Editing a nanobody against ferrous iron transport protein A

Target, ferrous iron transport protein A from Ignisphaera aggregans: MASNSSIATLESLARNTKFKIKDIIAGHGLKQRLLQMGFVPGTEGFVVNNTGGHVVVYIRNSQVGISKGIAKKIYVEIV

Starting binder, a nanobody (VHH): QVQLQESGGGLVQAGGSLRLSCAASGSNFRIINMGWYRQAPGKQRELLASILDNGNTNYADSVKDRFTISRDNAKNTVYLQINSLKPEDTAVYYCNSIVRLSGDRLGNYWGQGTQVTVSS

Structure prediction before any mutation:
Amino acid sequence: MASNSSIATLESLARNTKFKIKDIIAGHGLKQRLLQMGFVPGTEGFVVNNTGGHVVVYIRNSQVGISKGIAKKIYVEIV
Amino acid sequence: QVQLQESGGGLVQAGGSLRLSCAASGSNFRIINMGWYRQAPGKQRELLASILDNGNTNYADSVKDRFTISRDNAKNTVYLQINSLKPEDTAVYYCNSIVRLSGDRLGNYWGQGTQVTVSS
């Protein structure tokens, strides 16, 4: 069932979906690492690929890969 | 660990061509995505072309009719053919790769860059 199109996990997004980072729900160490990688609330990006055990996104002028498990902890608004 | 090594840069006259190579080496990794970027002095790094493990490619509009990305899976090598070069193509060209390591761990790696200089 599709969400109300406002908030979703990054892991749930299909290829070419544009998003804005809203929150990261993770332990302090992982959250800090994700912030350093560019997953900062307010940052926009889009999904490059989400067909394996990983998600590739385009954010801050580069393609970045994260595991499916980590992508489940990143909450985004579909834009 | 994975290491990326670019080659093929150099000085070339306008209108000429170069073929850049990026070889990935290491143990226990699988390439998910490889891409070519460039950065000229004082400018932001820009993505030029990328190729996914399923073979799909993407190109920046500014280069899509002059640049071609390709891959040799047997050699873990990606190439960027850059044709009809112009002075504004002068930059350091970087290879980037996203790889799967052991388990669910992913790595994001950059090469050291190769200089391309286009003279008029």

The site lies mostly on the target's strands, around H54, V56, Y58 and the stretch from S62 to S67. Target Q63 is a hub: binder N33 and S50 hydrogen-bond to it, binder Y37 bonds to its backbone, and binder L47 and I98 pack against it. The binder's CDR3 also reaches across target H54 and G65 to S67.

Residues are numbered sequentially along each chain, not by an antibody scheme. All structures here are computed models, and every binding outcome is a prediction drawn from them, not a measurement. Each trial edits the parent sequence, meaning the best design so far.

1. Q: What's the verdict on I98T with R100K? A: Unfavourable, with weaker predicted binding than the parent sequence. In CDR3, I98 packs against target V56, Q63, V64 and G65, while R100 hydrogen-bonds to target H54 and the G53 backbone. The variant has no reliable modelled pose. Threonine offers less nonpolar surface and lysine fewer hydrogen-bonding options, so either edit could be responsible.

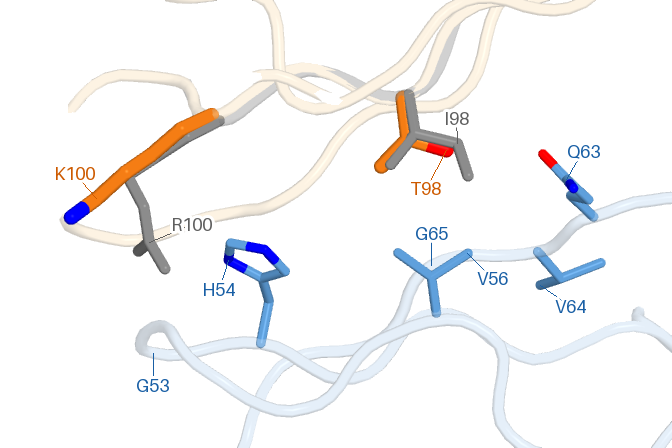
I98T and R100K laid onto the parent's pose near target G53, H54, V56 and Q63 to G65, with old side chains gray, new ones orange and target residues blue. Only one of the repeated predictions is pictured each time, with dashes for its possible hydrogen bonds; the description keeps to bonds found in a majority of the models.

2. Q: Is S50R expected to increase the binder's affinity for the target? A: No; a decrease is expected. S50, in CDR2, hydrogen-bonds to target Q63. The arginine variant cannot be placed with confidence, but a long, charged side chain plausibly fits poorly where several binder residues already surround one glutamine.

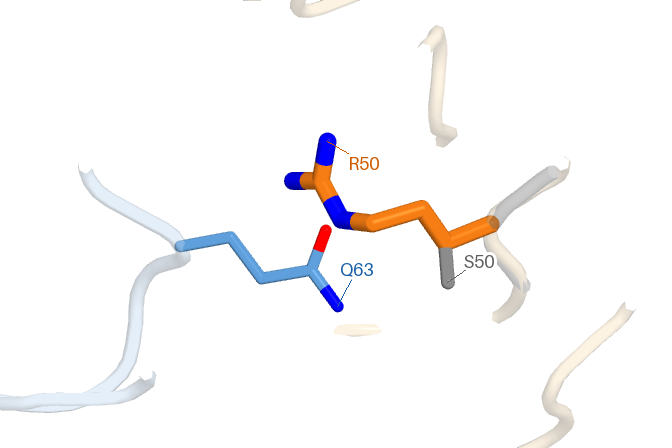
S50R laid onto the parent's pose beside target Q63.

3. Q: What does S50L do to the binder's affinity? A: Lowers it, in the prediction. Leucine has no hydroxyl to continue serine's hydrogen bond to target Q63, and its own contacts are uncertain. Together with S50R, this suggests that the position needs a small polar side chain.

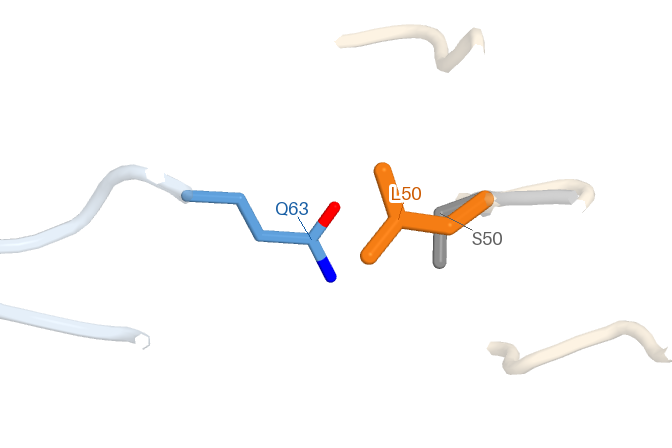
S50L overlaid on the parent's pose, with target Q63.

4. Q: What's the verdict on I98M with D104P? A: Unfavourable: predicted binding weakens. In the parent's CDR3, I98 sits against the target's strands, while D104 only grazes target S67. No dependable pose emerges for the variant. Flexible methionine may pack less neatly than branched isoleucine, or proline may bend the loop.

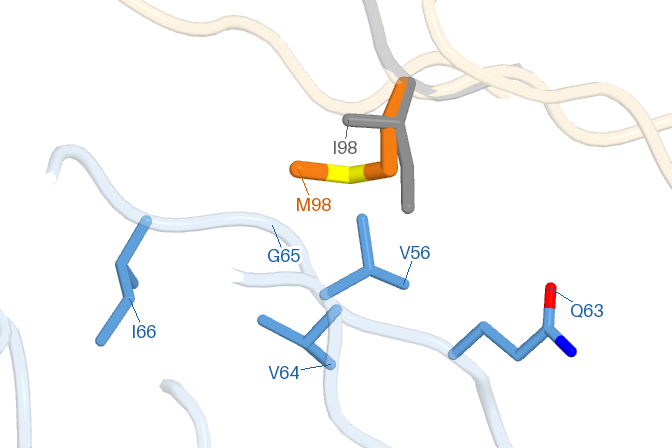
I98M laid onto the parent's pose near target V56 and Q63 to I66.

5. Q: Are R100I and L106I together expected to increase affinity? A: Yes, a large increase is expected. Position 100 gives up its hydrogen bonds to target G53 and H54, and the new isoleucine just brushes H54. I106, also in CDR3, covers the same target residues as leucine: H54, G65, I66 and S67. Branching nearer the backbone may improve the fit or steady the loop, but the contacts do not explain the gain, and neither edit is tested alone. Both enter the parent sequence.

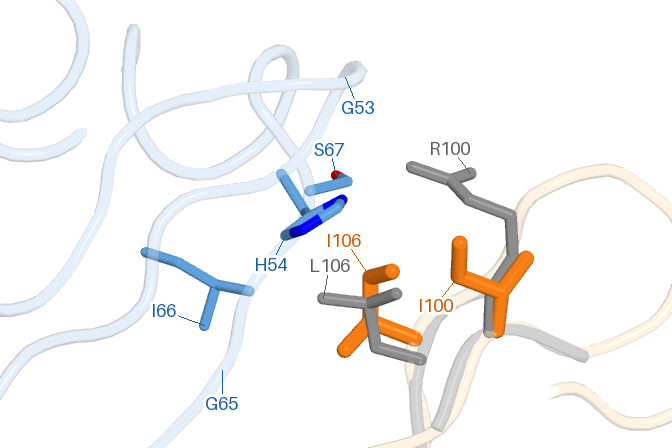
L106I and R100I with target G53, H54 and G65 to S67.

6. Q: What do I106K and N108Y do to affinity? A: They lower predicted affinity sharply. I106 packs on target H54 and G65 to S67, while N108, further along CDR3, rests on target G65 and hydrogen-bonds to its backbone. The variant's pose is unresolved. Lysine brings charge into a packing position, and tyrosine may be too large to preserve the backbone bond.

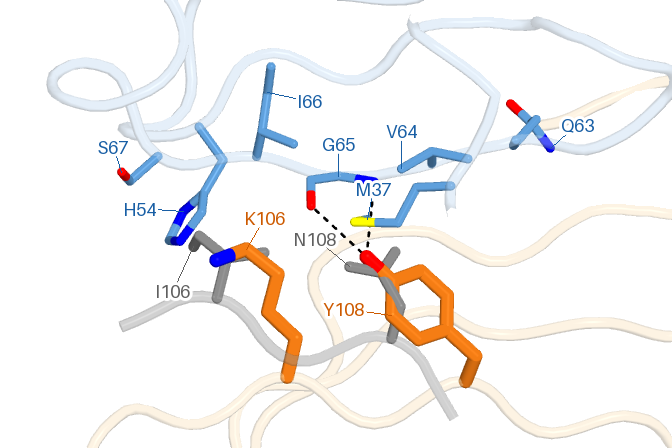
I106K and N108Y with target M37, H54 and Q63 to S67.

7. Q: What's the verdict on I32L with I98P? A: Unfavourable, with much weaker predicted binding. I32, in CDR1, leans on target H54, and I98 covers target V56 and Q63 to G65. Modelling gives no trustworthy arrangement after the edits. Proline removes a backbone NH and much of isoleucine's reach, which could disturb CDR3, though leucine's different shape may also matter.

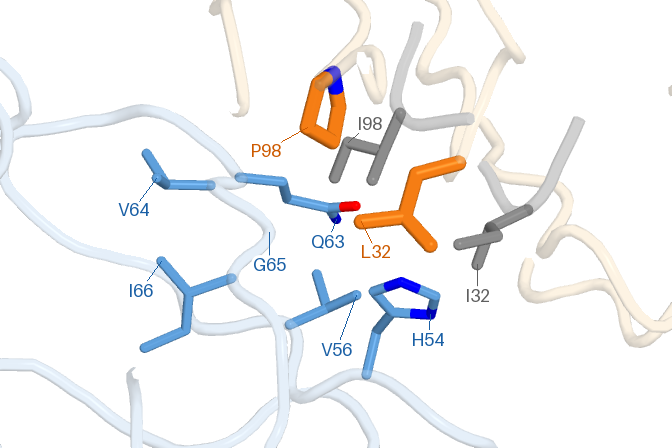
I98P and I32L with target H54, V56 and Q63 to I66.

8. Q: Is S50Q with I106F expected to increase affinity? A: No; a large decrease is expected. Both edits enlarge residues already in contact, S50 with target Q63 and I106 with target H54 and G65 to S67. The new contacts are uncertain. Glutamine is polar but may overshoot serine's bonding distance, and phenylalanine's ring may crowd the patch that isoleucine fits.

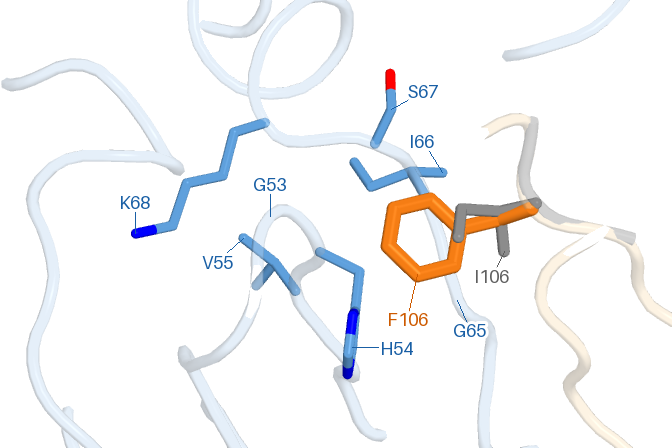
I106F laid onto the parent's pose near target G53 to V55 and G65 to K68.

9. Q: What do N96Y and I98S do to affinity? A: They reduce it greatly, according to the prediction. N96, at the base of CDR3, has only a glancing contact with target Q63, against which I98 packs. The variant lacks a convincing pose. Serine presumably loses much of that packing, while tyrosine may crowd the residues around Q63.

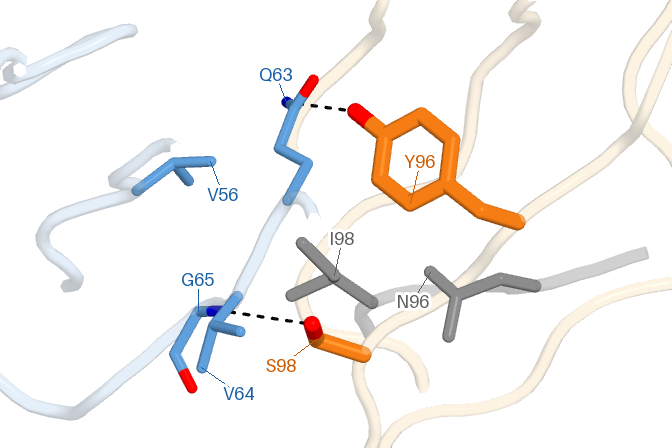
I98S and N96Y with target V56 and Q63 to G65.

10. Q: What's the verdict on N96D with N108K? A: Unfavourable: modelled binding is far weaker. D96 gains a hydrogen bond to target Q63. K108 trades asparagine's contacts with target G65 for bonds to target S62 and the Q63 backbone. Elsewhere, binder Y37 gains a bond to target Q63, binder T57 and N58 bond to target R15, and binder I106 loses target S67. Added hydrogen bonds need not mean a better design: the interface may have shifted, and partly burying new charges may cost more than the bonds return.

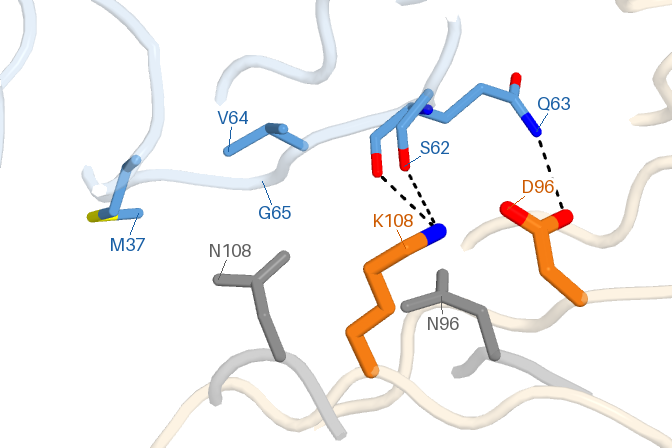
N108K and N96D with target M37 and S62 to G65.

11. Q: Are L52M and I100R expected to increase affinity? A: Yes, an increase is expected. L52, in CDR2, has no consistent target contact in the parent sequence, whereas the longer methionine packs on target N49. The restored R100 again hydrogen-bonds to target H54, and now to the backbone of target G52. Either edit could supply the gain, and both are carried forward.

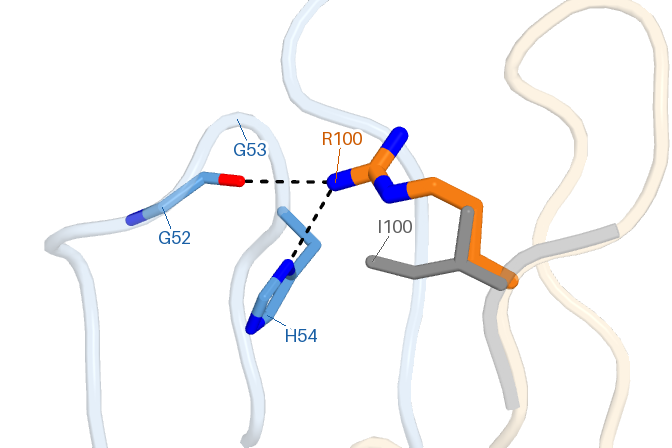
I100R with target G52, G53 and H54.

12. Q: What do N58W and N108D do to affinity? A: Predicted affinity falls steeply. N58, in CDR2, makes no lasting target contact, while N108 bonds to the backbone of target G65. The variant cannot be positioned reliably. Aspartate keeps asparagine's size but adds charge and cannot donate a side-chain hydrogen bond, which may break that link. Tryptophan's bulk could also interfere.

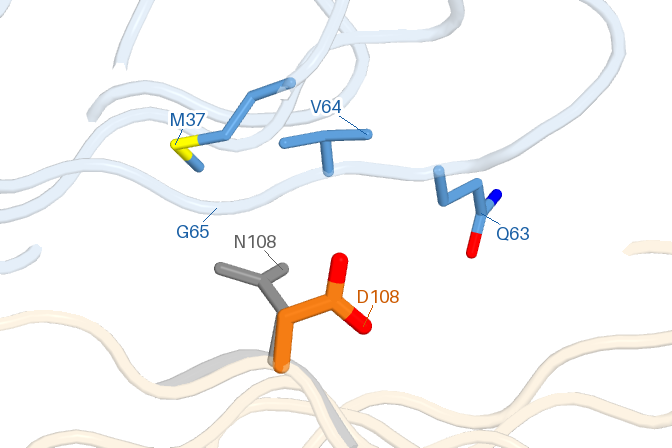
N108D laid onto the parent's pose near target M37 and Q63 to G65.

13. Q: What's the verdict on N96S? A: Favourable: predicted binding improves. N96 only skims target Q63, and S96 has no persistent target contact, so no new interaction explains the gain. A smaller residue may leave its neighbours room to settle around Q63. That would fit the losses with tyrosine and aspartate here, although both come paired with other edits. S96 joins the parent sequence.

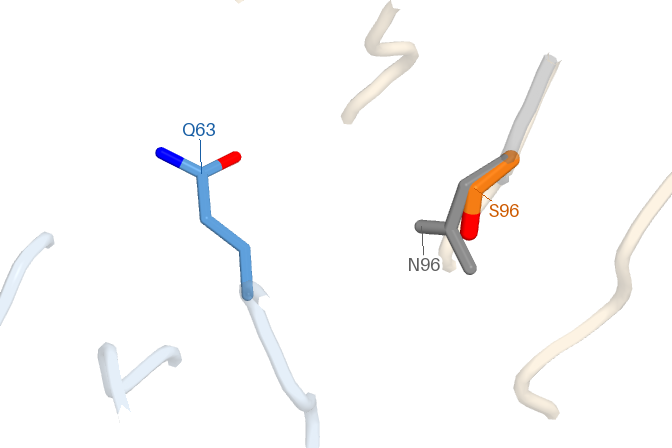
N96S with target Q63.

14. Q: Is M52H with I106T expected to increase affinity? A: No; a large drop is expected. M52 lies against target N49, and I106 against target H54 and G65 to S67. No clear pose shows what replaces these contacts. Threonine keeps isoleucine's branching but is smaller and more polar, and histidine is stiffer and more polar than methionine, so packing may suffer at either site.

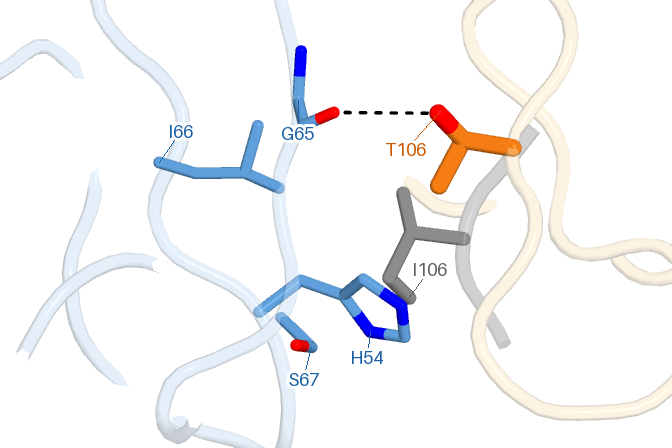
I106T with target H54 and G65 to S67.

15. Q: What do I32P and D104E do to affinity? A: They lower computed affinity by a wide margin. P32 still packs on target H54, and E104, like aspartate, hardly meets target S67, so the contacts do not account for the loss. Proline may strain CDR1, but an effect of the longer glutamate cannot be excluded.

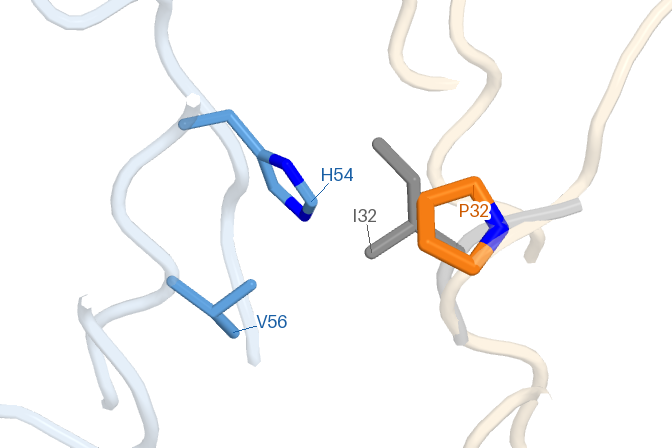
I32P with target H54 and V56.

16. Q: What's the verdict on I32F? A: Unfavourable, with weaker predicted binding. Phenylalanine keeps the contact with target H54 and also reaches target V56, so lost contact is not the explanation. The rigid ring may fit less comfortably than isoleucine, or push neighbouring residues out of place.

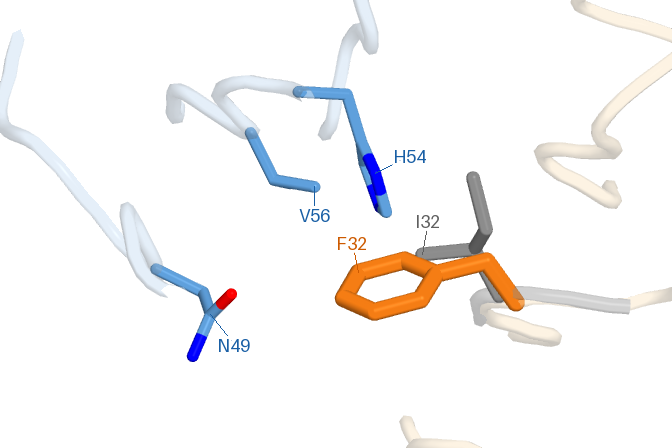
I32F with target N49, H54 and V56.

The best design is the parent sequence from trial 13. It differs from the start by L52M, N96S and L106I, with R100 restored, and is predicted to bind far better, in a confidently modelled complex.

Final binder: QVQLQESGGGLVQAGGSLRLSCAASGSNFRIINMGWYRQAPGKQRELLASIMDNGNTNYADSVKDRFTISRDNAKNTVYLQINSLKPEDTAVYYCSSIVRLSGDRIGNYWGQGTQVTVSS

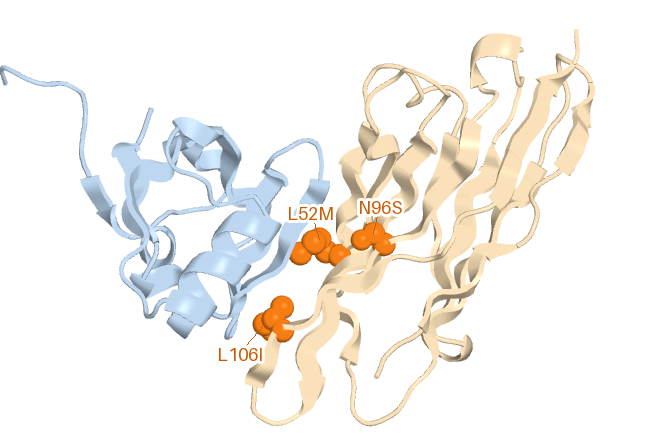
The whole final complex, with the target pale blue, the binder pale orange and side chains that differ from the start as orange spheres.

What does this target want from a binder? The predictions favor medium-sized nonpolar side chains against its strands: binder I98 over target V56 and Q63 to G65, I106 over target H54 and G65 to S67, I32 beside target H54, and M52 on target N49. The support for I98, I106 and M52 comes only from paired edits.

They also favor well-placed polar groups. Binder N33, Y37 and a small S50 hydrogen-bond to target Q63, and a neutral N108 bonds to the target G65 backbone. In the framework, R45 bonds to target S62 and L47 packs on target Y58 and Q63. Binder R100 bonds to target H54, though isoleucine at 100 also appears in an improved design. Position 96 does best with serine among the residues tried.

The predictions disfavor arginine or leucine at binder position 50 and phenylalanine at 32, each tested alone. With less certainty, the paired edits argue against replacing I98 or N108, putting a charged, polar or aromatic residue at 106, or introducing proline at 32, 98 or 104.